The target is Nmul_A2478, a UPF0301 family protein from Pseudomonadota; the sequence shown may be a single domain of it. Its site combines strands, loops and short helical stretches, and the binder is a helical miniprotein of 93 residues. The structures and outcomes that follow all come from a structural model, so they are plausible predictions that no measurement has confirmed.

Target sequence: MQSVDLTHHFLIAMPAMTDPFFAKTLTYICEHSDQGALGLVVNRPIDLTLKDLLDQLDISSDDQLTRRFPIMFGGPIQLDRGFVLHQPVGEWQSTMAVNDDVGLTTSLDILRAIANGESPRQLLVALGYSGWAPGQIEHELSRNAWLTVPASPAIIFELPAEERLTAAMRLLGVDFSSLSDEVGHA

Starting binder: LADTFEVKMFRMIREEIRDLLAIVEDAAGNGAELSDDDWKANLSHLKLNRRQLAEIVERLEAEGAPEDLLRFFQETYDEADEAVRAYEEFRAQ

The two are predicted to dock like this:
Amino acid sequence: MQSVDLTHHFLIAMPAMTDPFFAKTLTYICEHSDQGALGLVVNRPIDLTLKDLLDQLDISSDDQLTRRFPIMFGGPIQLDRGFVLHQPVGEWQSTMAVNDDVGLTTSLDILRAIANGESPRQLLVALGYSGWAPGQIEHELSRNAWLTVPASPAIIFELPAEERLTAAMRLLGVDFSSLSDEVGHA
Amino acid sequence: LADTFEVKMFRMIREEIRDLLAIVEDAAGNGAELSDDDWKANLSHLKLNRRQLAEIVERLEAEGAPEDLLRFFQETYDEADEAVRAYEEFRAQ
């Protein structure tokens, strides 16, 4: 029996997080089970556009979206593979449904669709992903490495990367607003 | 076989590899058209899969991973390698 299911949650790196891959990161957990966890860092753009990625894969694109669309550093595993987080879940060949609303896909068909201007309604593209061994994320939580909050897709898909961490803190800060109300009682 | 994210992902990638192999086999055996652009993108994608599978196998060997996990990724590598060779052979002229 799992005591916590972090699927579709954000992990917010605590200030004490010193690992250079994860300091000051916002991570979206795509799957969490007794077999471990998988996530994508969603607030750390790299110096590549989607056009650059498609060119490296020999996928031609003349769509204007791809020329300026940023790519995120998703994590250190499989750094040369694009992972597309998207809405709706759709019927792409390799989609792993996070829930009824969000999918994670790495197959050629979604990349071709994006290149042809037929992308999903909402998307984030990352290179690489973050993985946790069985028990690892639970151990890191017990050591206060992360704060957790249920994810908002709007933060992933509708905000620029530099605003995402602050917006996620605000989701958590709804509870901190209760603390502000307590100060008002004094 | 533990159903980790890597296993789930590569089960789906294995099916994609099989579908891409079927495309080039149909072109070669039945004269179906396979455009140069599709051939190039399909081959590039298969080479990416093969490279990543080789890296996973190497890591699992170094970690002393369970035999069934290692076998799954070795078999998937073999299928990716077969598909790459089929694409290369199709254009070997």

At the start, the binder's first helix runs past the target's Glu31, Phe83, Met96 and Thr106, while its second helix faces the target's Asp58, Asp80, Arg81 and Arg112. Each round alters the current lead, the best design so far, and is compared with it. Replacements always refer to the binder.

## Round 1: L48D

The binder's Leu48, in the second helix, rests against the target's Asp80. L48D exchanges it for an acid.

The calculation strongly disfavors the variant, and the starting design remains the lead. The model cannot place the new binder reliably. A likely cause is that a negative charge now sits beside the carboxylate of Asp80, where leucine offered a neutral surface.

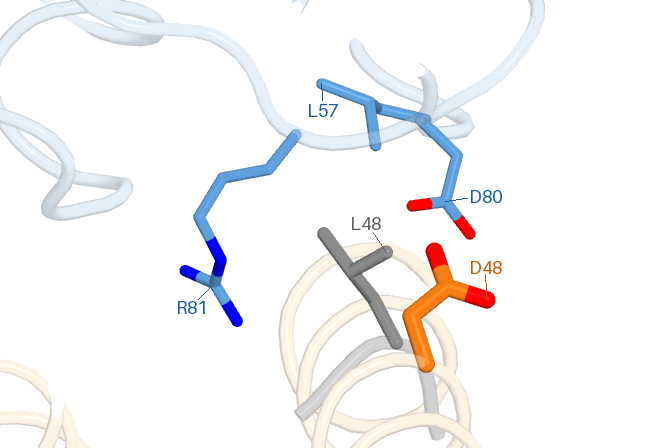
L48D near the target's Leu57, Asp80 and Arg81, with the old side chain gray, the new one orange and target residues blue. In every panel, a dashed line is a polar contact in that particular model; the discussion ignores those that don't recur across predictions.

## Round 2: E6D, F10L, R51Q, I56A

In the binder's first helix, Glu6 grazes the target's Gln78 and Tyr129, and Phe10 leans on Gln78. In the second, Arg51 forms a salt bridge with the target's Asp80, and Ile56 brushes Gln78.

Together these replacements give a much poorer predicted binder, with no dependable binding geometry. Losing the salt bridge and trimming the side chains around Gln78 could both matter, but their effects cannot be separated.

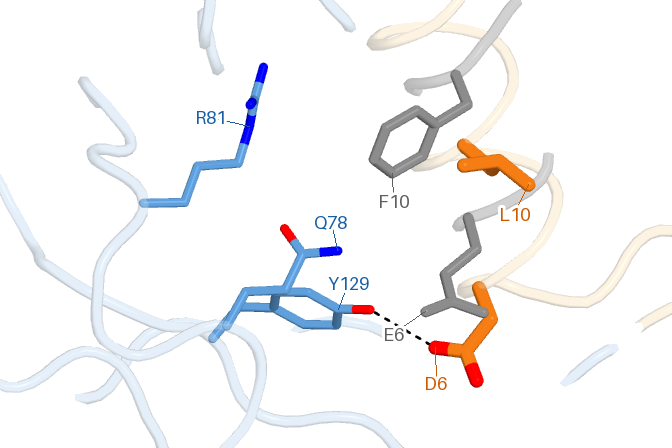
E6D and F10L with the target's Gln78, Arg81 and Tyr129.

## Round 3: R51H

This replacement changes only the binder's Arg51, the charge partner of the target's Asp80.

The variant is heavily disfavored by the calculation. His51 makes only glancing contact with Asp80, and a new contact between the binder's Ile13 and the target's Thr106 does not compensate. Histidine is shorter than arginine and mostly neutral, so it probably lacks both the reach and the charge for this pairing.

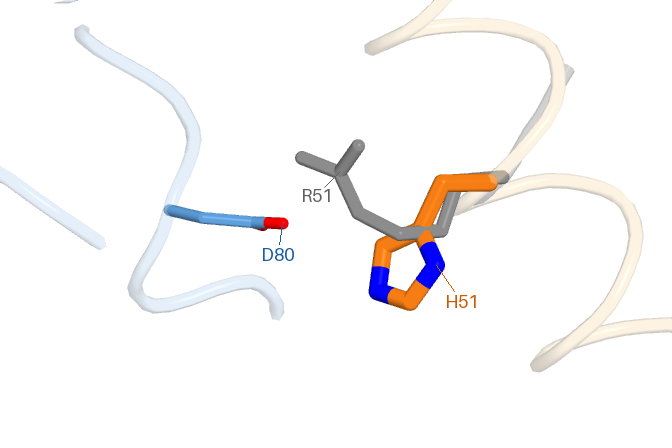
R51H beside the target's Asp80.

## Round 4: F5L, M12R, D38S, Q52M

The binder's Phe5 nestles among the target's Leu38, Met96, Leu104 and Tyr129, and its Met12 lies against Ser94. In the second helix, Asp38 holds the target's Arg112 through a salt bridge and a backbone hydrogen bond. The binder's Gln52 touches the target's Gln78 and hydrogen-bonds to Asp80 and Arg81.

The result is a far poorer predicted binder whose position is uncertain. The set shrinks a hydrophobic anchor, adds one charge, and removes an acid and an amide. Any of these could be responsible.

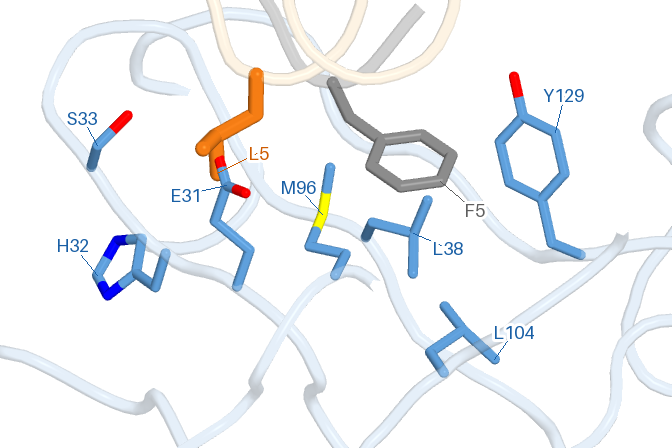
F5L, overlaid on the earlier design's pose, with target residues including Leu38, Met96, Leu104 and Tyr129.

## Round 5: A2P, K8R, M12L, E89A

The binder's Ala2, in the opening loop, skims the target's Gln35. In the first helix, Lys8 forms a salt bridge with the target's Glu31, and Met12 contacts Ser94. Glu89, in the binder's third helix, has no lasting target contact.

The calculation favors this combination, which becomes the current lead. Arg8 keeps the bridge to Glu31, and Leu12 touches the target's Met96 as well as Ser94. Neither Pro2 nor Ala89 engages the target steadily. Better hydrophobic packing at position 12 is a plausible contribution, though no single replacement can be credited.

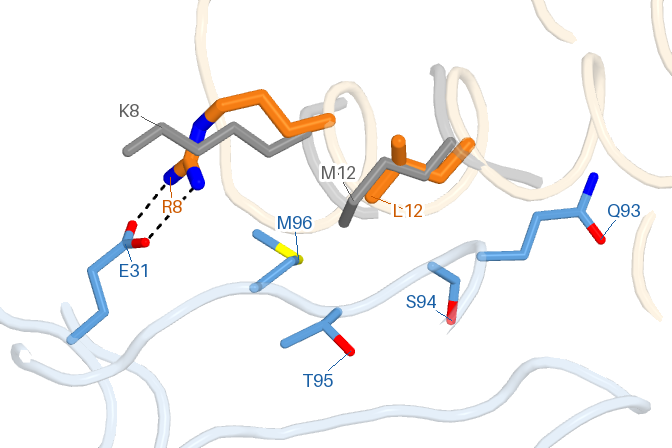
M12L and K8R with the target's Glu31, Ser94 and Met96.

## Round 6: E16D

The binder's Glu16, in the first helix, lies along the target's Gln93 and Ser107 and hydrogen-bonds to the backbone of Leu108. E16D keeps the charge and removes a methylene group.

This is a much poorer predicted binder. Asp16 only brushes Gln93, Ser94 and Ser107, the backbone hydrogen bond is gone, and the binder's Met9 loses contact with the target's Thr106. Glutamate's length appears necessary to bring the carboxylate to the backbone.

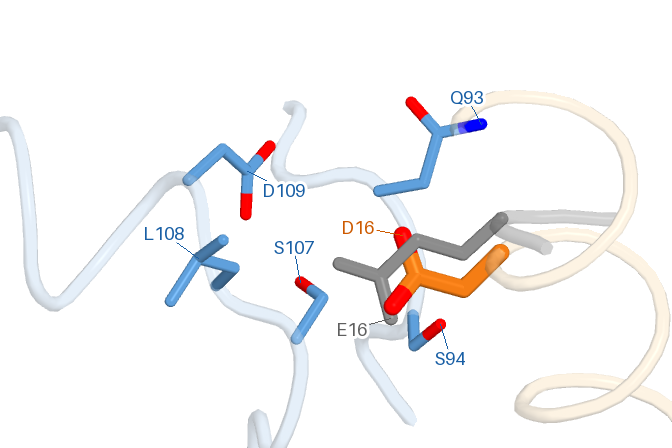
E16D with the target's Gln93, Ser94, Ser107 and Leu108.

## Round 7: D3K

The binder's Asp3, in the opening loop, makes faint contact with the target's Gln35. D3K reverses its charge.

The calculation disfavors the replacement. Lys3 has no persistent target contact, and so small a loss does not readily explain the result. One possibility is that aspartate helps stabilize the start of the first helix, as acidic residues often do.

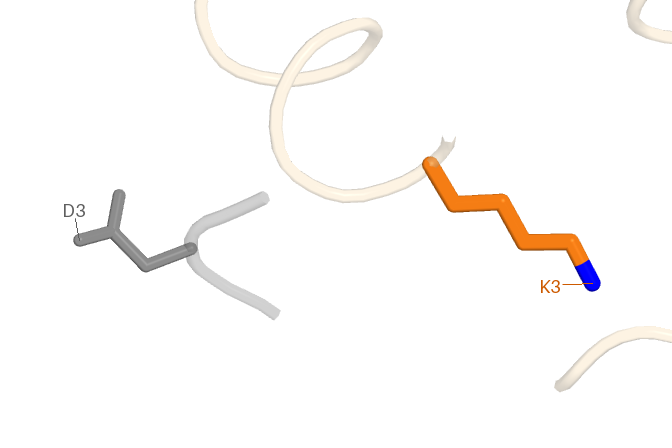
D3K, with the old binder overlaid on the new pose and no target residue near enough to draw.

## Round 8: Q52K

In the current lead, the binder's Gln52 sits against the target's Asp80 and Arg81 and hydrogen-bonds to both.

With lysine there, the design is a far poorer predicted binder, and the model finds no convincing placement. Glutamine's amide can both donate and accept hydrogen bonds, which suits these neighbors. Lysine only donates, and its charge may be repelled by Arg81.

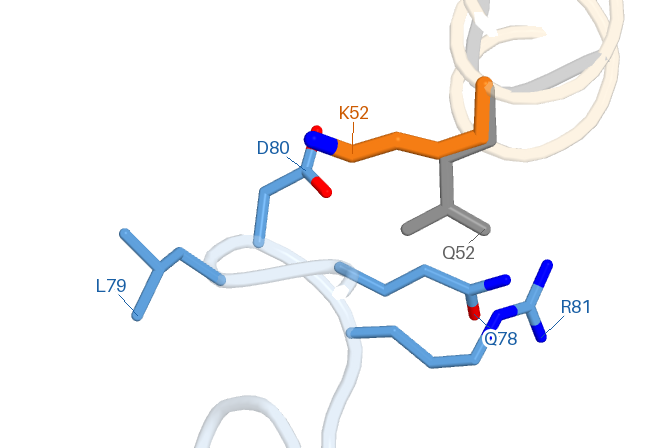
Q52K, overlaid on the earlier design's pose, with the target's Gln78, Asp80 and Arg81.

## Round 9: F5L, L12W, H45K, Q52R

The binder's Phe5 occupies the hydrophobic patch around the target's Leu38 and Leu104, and its Leu12 meets Ser94 and Met96. In the second helix, His45 rests on the target's Leu108, while Gln52 bonds to Asp80 and Arg81.

The calculation disfavors the set by a wide margin and leaves the binding mode unresolved. A positive charge at position 52 may again be costly, but the changes in size at positions 5 and 12 and the lysine at 45 are also candidates.

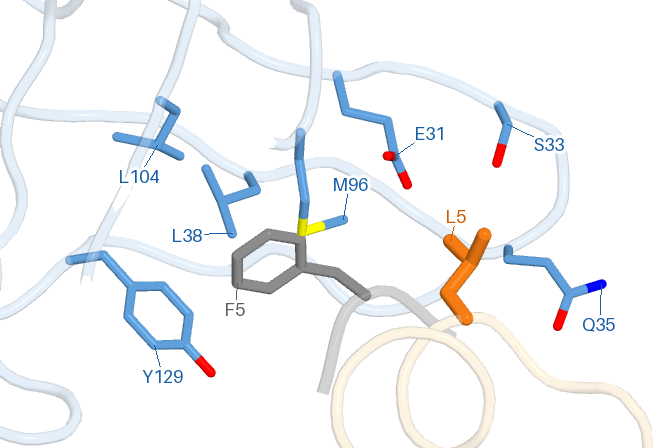
F5L, overlaid on the earlier design's pose, among the target's Leu38, Met96, Leu104 and Tyr129.

## Round 10: E6Q, R8W, I13P, Q52K

The binder's Glu6 lightly touches the target's Gln78 and Tyr129, its Arg8 pairs with Glu31, and its Ile13 contacts Thr106. Its Gln52 bonds to the target's Asp80 and Arg81.

The variant is a much poorer predicted binder and cannot be positioned with confidence. Q52K was enough for such a loss on its own, so little can be concluded about the others, although proline would be expected to disrupt the first helix.

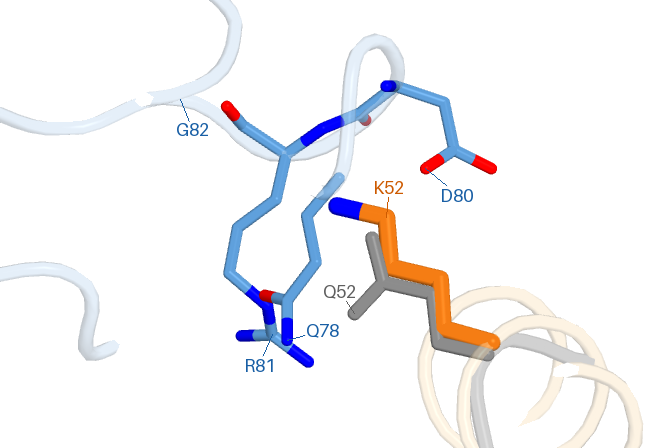
Q52K, overlaid on the earlier design's pose, near the target's Gln78, Asp80, Arg81 and Gly82.

## Round 11: R8H

The binder's Arg8 reaches from the first helix to form a salt bridge with the target's Glu31.

Histidine is strongly disfavored by the calculation, and no trustworthy complex emerges. Both lysine and arginine make this bridge, which suggests that the position needs a long, positively charged side chain.

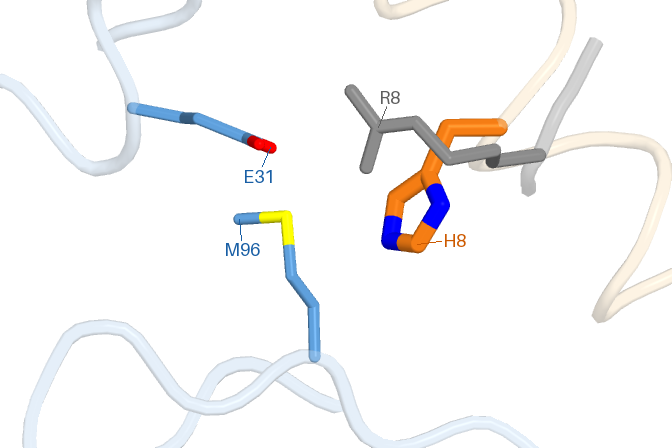
R8H with the target's Glu31 and Met96.

## Round 12: L12V

The binder's Leu12 lies against the target's Ser94 and Met96. L12V substitutes a smaller hydrophobic residue.

A far poorer predicted binder results, with no settled orientation. Valine may be too short to reach this surface, and its branching at the beta carbon suits a helix less well than leucine or methionine.

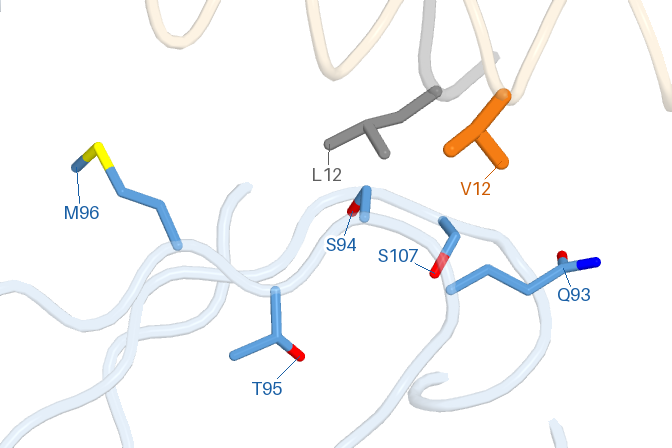
L12V near the target's Gln93, Ser94, Met96 and Ser107.

## Round 13: F10L, I13V, K40V, L48A

In the first helix, the binder's Phe10 and Ile13 contact the target's Gln78 and Thr106, respectively. In the second, Lys40 forms a salt bridge with the target's Asp58, and Leu48 lies against Asp80.

The calculation sharply disfavors the combination and offers no reliable arrangement of the two proteins. Every replacement makes a side chain smaller, so lost packing and the missing bridge are reasonable suspects, with individual shares unknown.

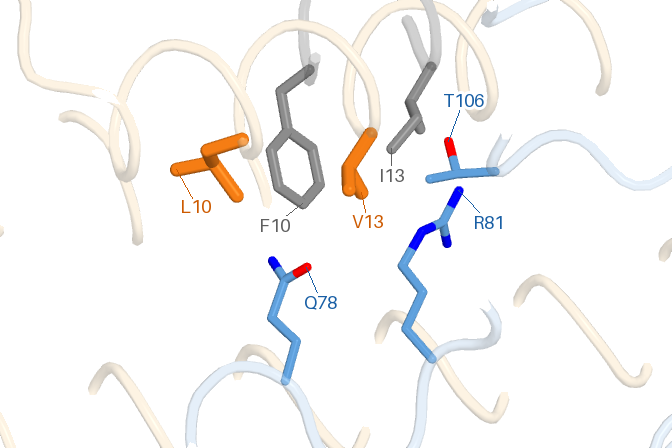
I13V and F10L with the target's Gln78, Arg81 and Thr106.

## Round 14: L12I

The binder's Leu12, still in contact with the target's Ser94 and Met96, is exchanged for its isomer.

Isoleucine makes a much poorer predicted binder, again without a credible placement. Since its size matches leucine's, shape is the likelier explanation. Isoleucine and valine both branch next to the backbone, whereas the tolerated leucine and methionine do not.

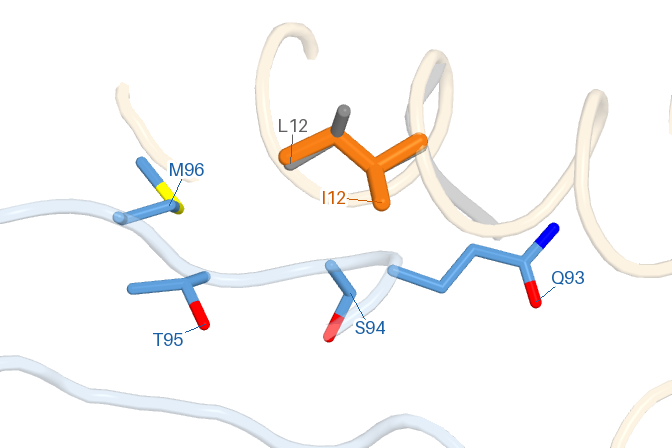
L12I, overlaid on the earlier design's pose, with the target's Gln93, Ser94, Thr95 and Met96.

## Round 15: H45Y

The binder's His45, in the second helix, touches the target's Leu108. H45Y introduces a larger ring bearing a hydroxyl.

The variant is a better predicted binder and takes over as the current lead. Tyr45 retains the Leu108 contact, extends to the target's Ser107 and hydrogen-bonds to the backbone of Thr106. The ring probably covers more surface while delivering its hydroxyl to a partner that histidine could not reach.

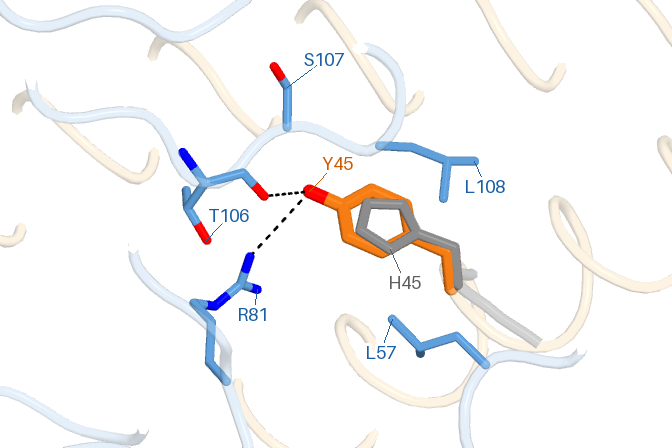
H45Y with the target's Arg81, Thr106, Ser107 and Leu108.

## Round 16: K47R

The binder's Lys47 lies in the second helix and has no sustained contact with the target.

The calculation is essentially indifferent to the replacement, so the lead keeps lysine. Arg47 also stays clear of the target, consistent with a conservative change outside the interface.

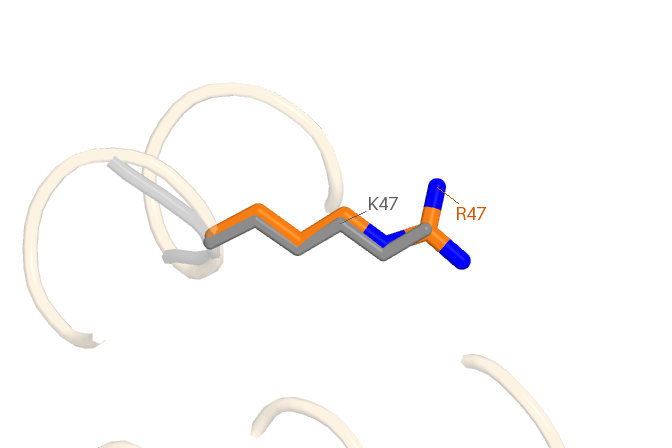
K47R, with no target residue close enough to be drawn.

## Round 17: F10W

The binder's Phe10, in the first helix, leans on the target's Gln78. F10W enlarges the aromatic side chain.

Tryptophan is favored by the calculation and is carried forward. Trp10 itself only grazes the target's Gln78 and Arg81, while the binder's Ile13 gains contact with the target's Ser107. The benefit may come from a subtle reseating of the helix, since the new ring's own contacts do not explain it.

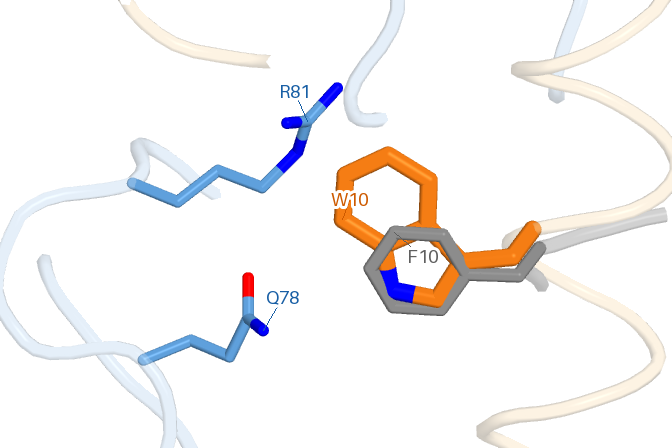
F10W beside the target's Gln78 and Arg81.

## The resulting design

The best design overall comes from round 17 and carries A2P, K8R, F10W, M12L, H45Y and E89A. It is a far better predicted binder than the start, with a confidently modelled interface.

Final binder: LPDTFEVRMWRLIREEIRDLLAIVEDAAGNGAELSDDDWKANLSYLKLNRRQLAEIVERLEAEGAPEDLLRFFQETYDEADEAVRAYEAFRAQ

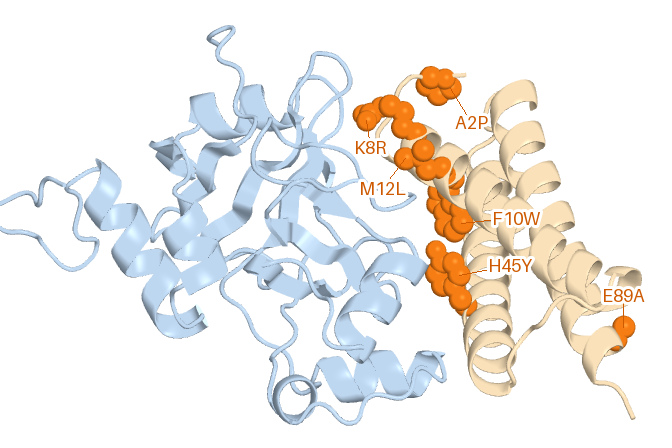
The whole final complex, with the target pale blue, the binder pale orange and side chains that differ from the start shown as orange spheres.

## What the target wants

Along the binder's first helix, the predictions favor a long cation at position 8 for the target's Glu31, leucine at 12 against Ser94 and Met96, and glutamate at 16 to reach the backbone of Leu108. Tryptophan is preferred to phenylalanine at 10. The binder's Phe5, Met9 and Ile13 supply further hydrophobic contact, with Phe5 set among the target's Leu38, Phe83, Met96, Leu104 and Tyr129, though none of them was changed alone.

Along the second helix, the predictions favor tyrosine at 45, which in the final model hydrogen-bonds to the target's Arg81 as well as the Thr106 backbone. Around the target's Asp80 and Arg81, they favor leucine at 48, arginine at 51 and glutamine at 52. The binder's Asp38 and Asn42 hold the target's Arg112, and its Asp19, Ser44 and Asn49 bond to the target's Gln93, Asp58 and Arg81, respectively. The binder's Glu55 lies near the like-charged Asp80, a possible weakness that remains untested.

The calculation argues against histidine in place of the bridging arginines at 8 and 51, beta branching at 12, a shorter acid at 16, an acid at 48, and lysine at 3 or 52. At this site, the predicted fit depends on a side chain's reach and shape as well as its charge or hydrophobicity.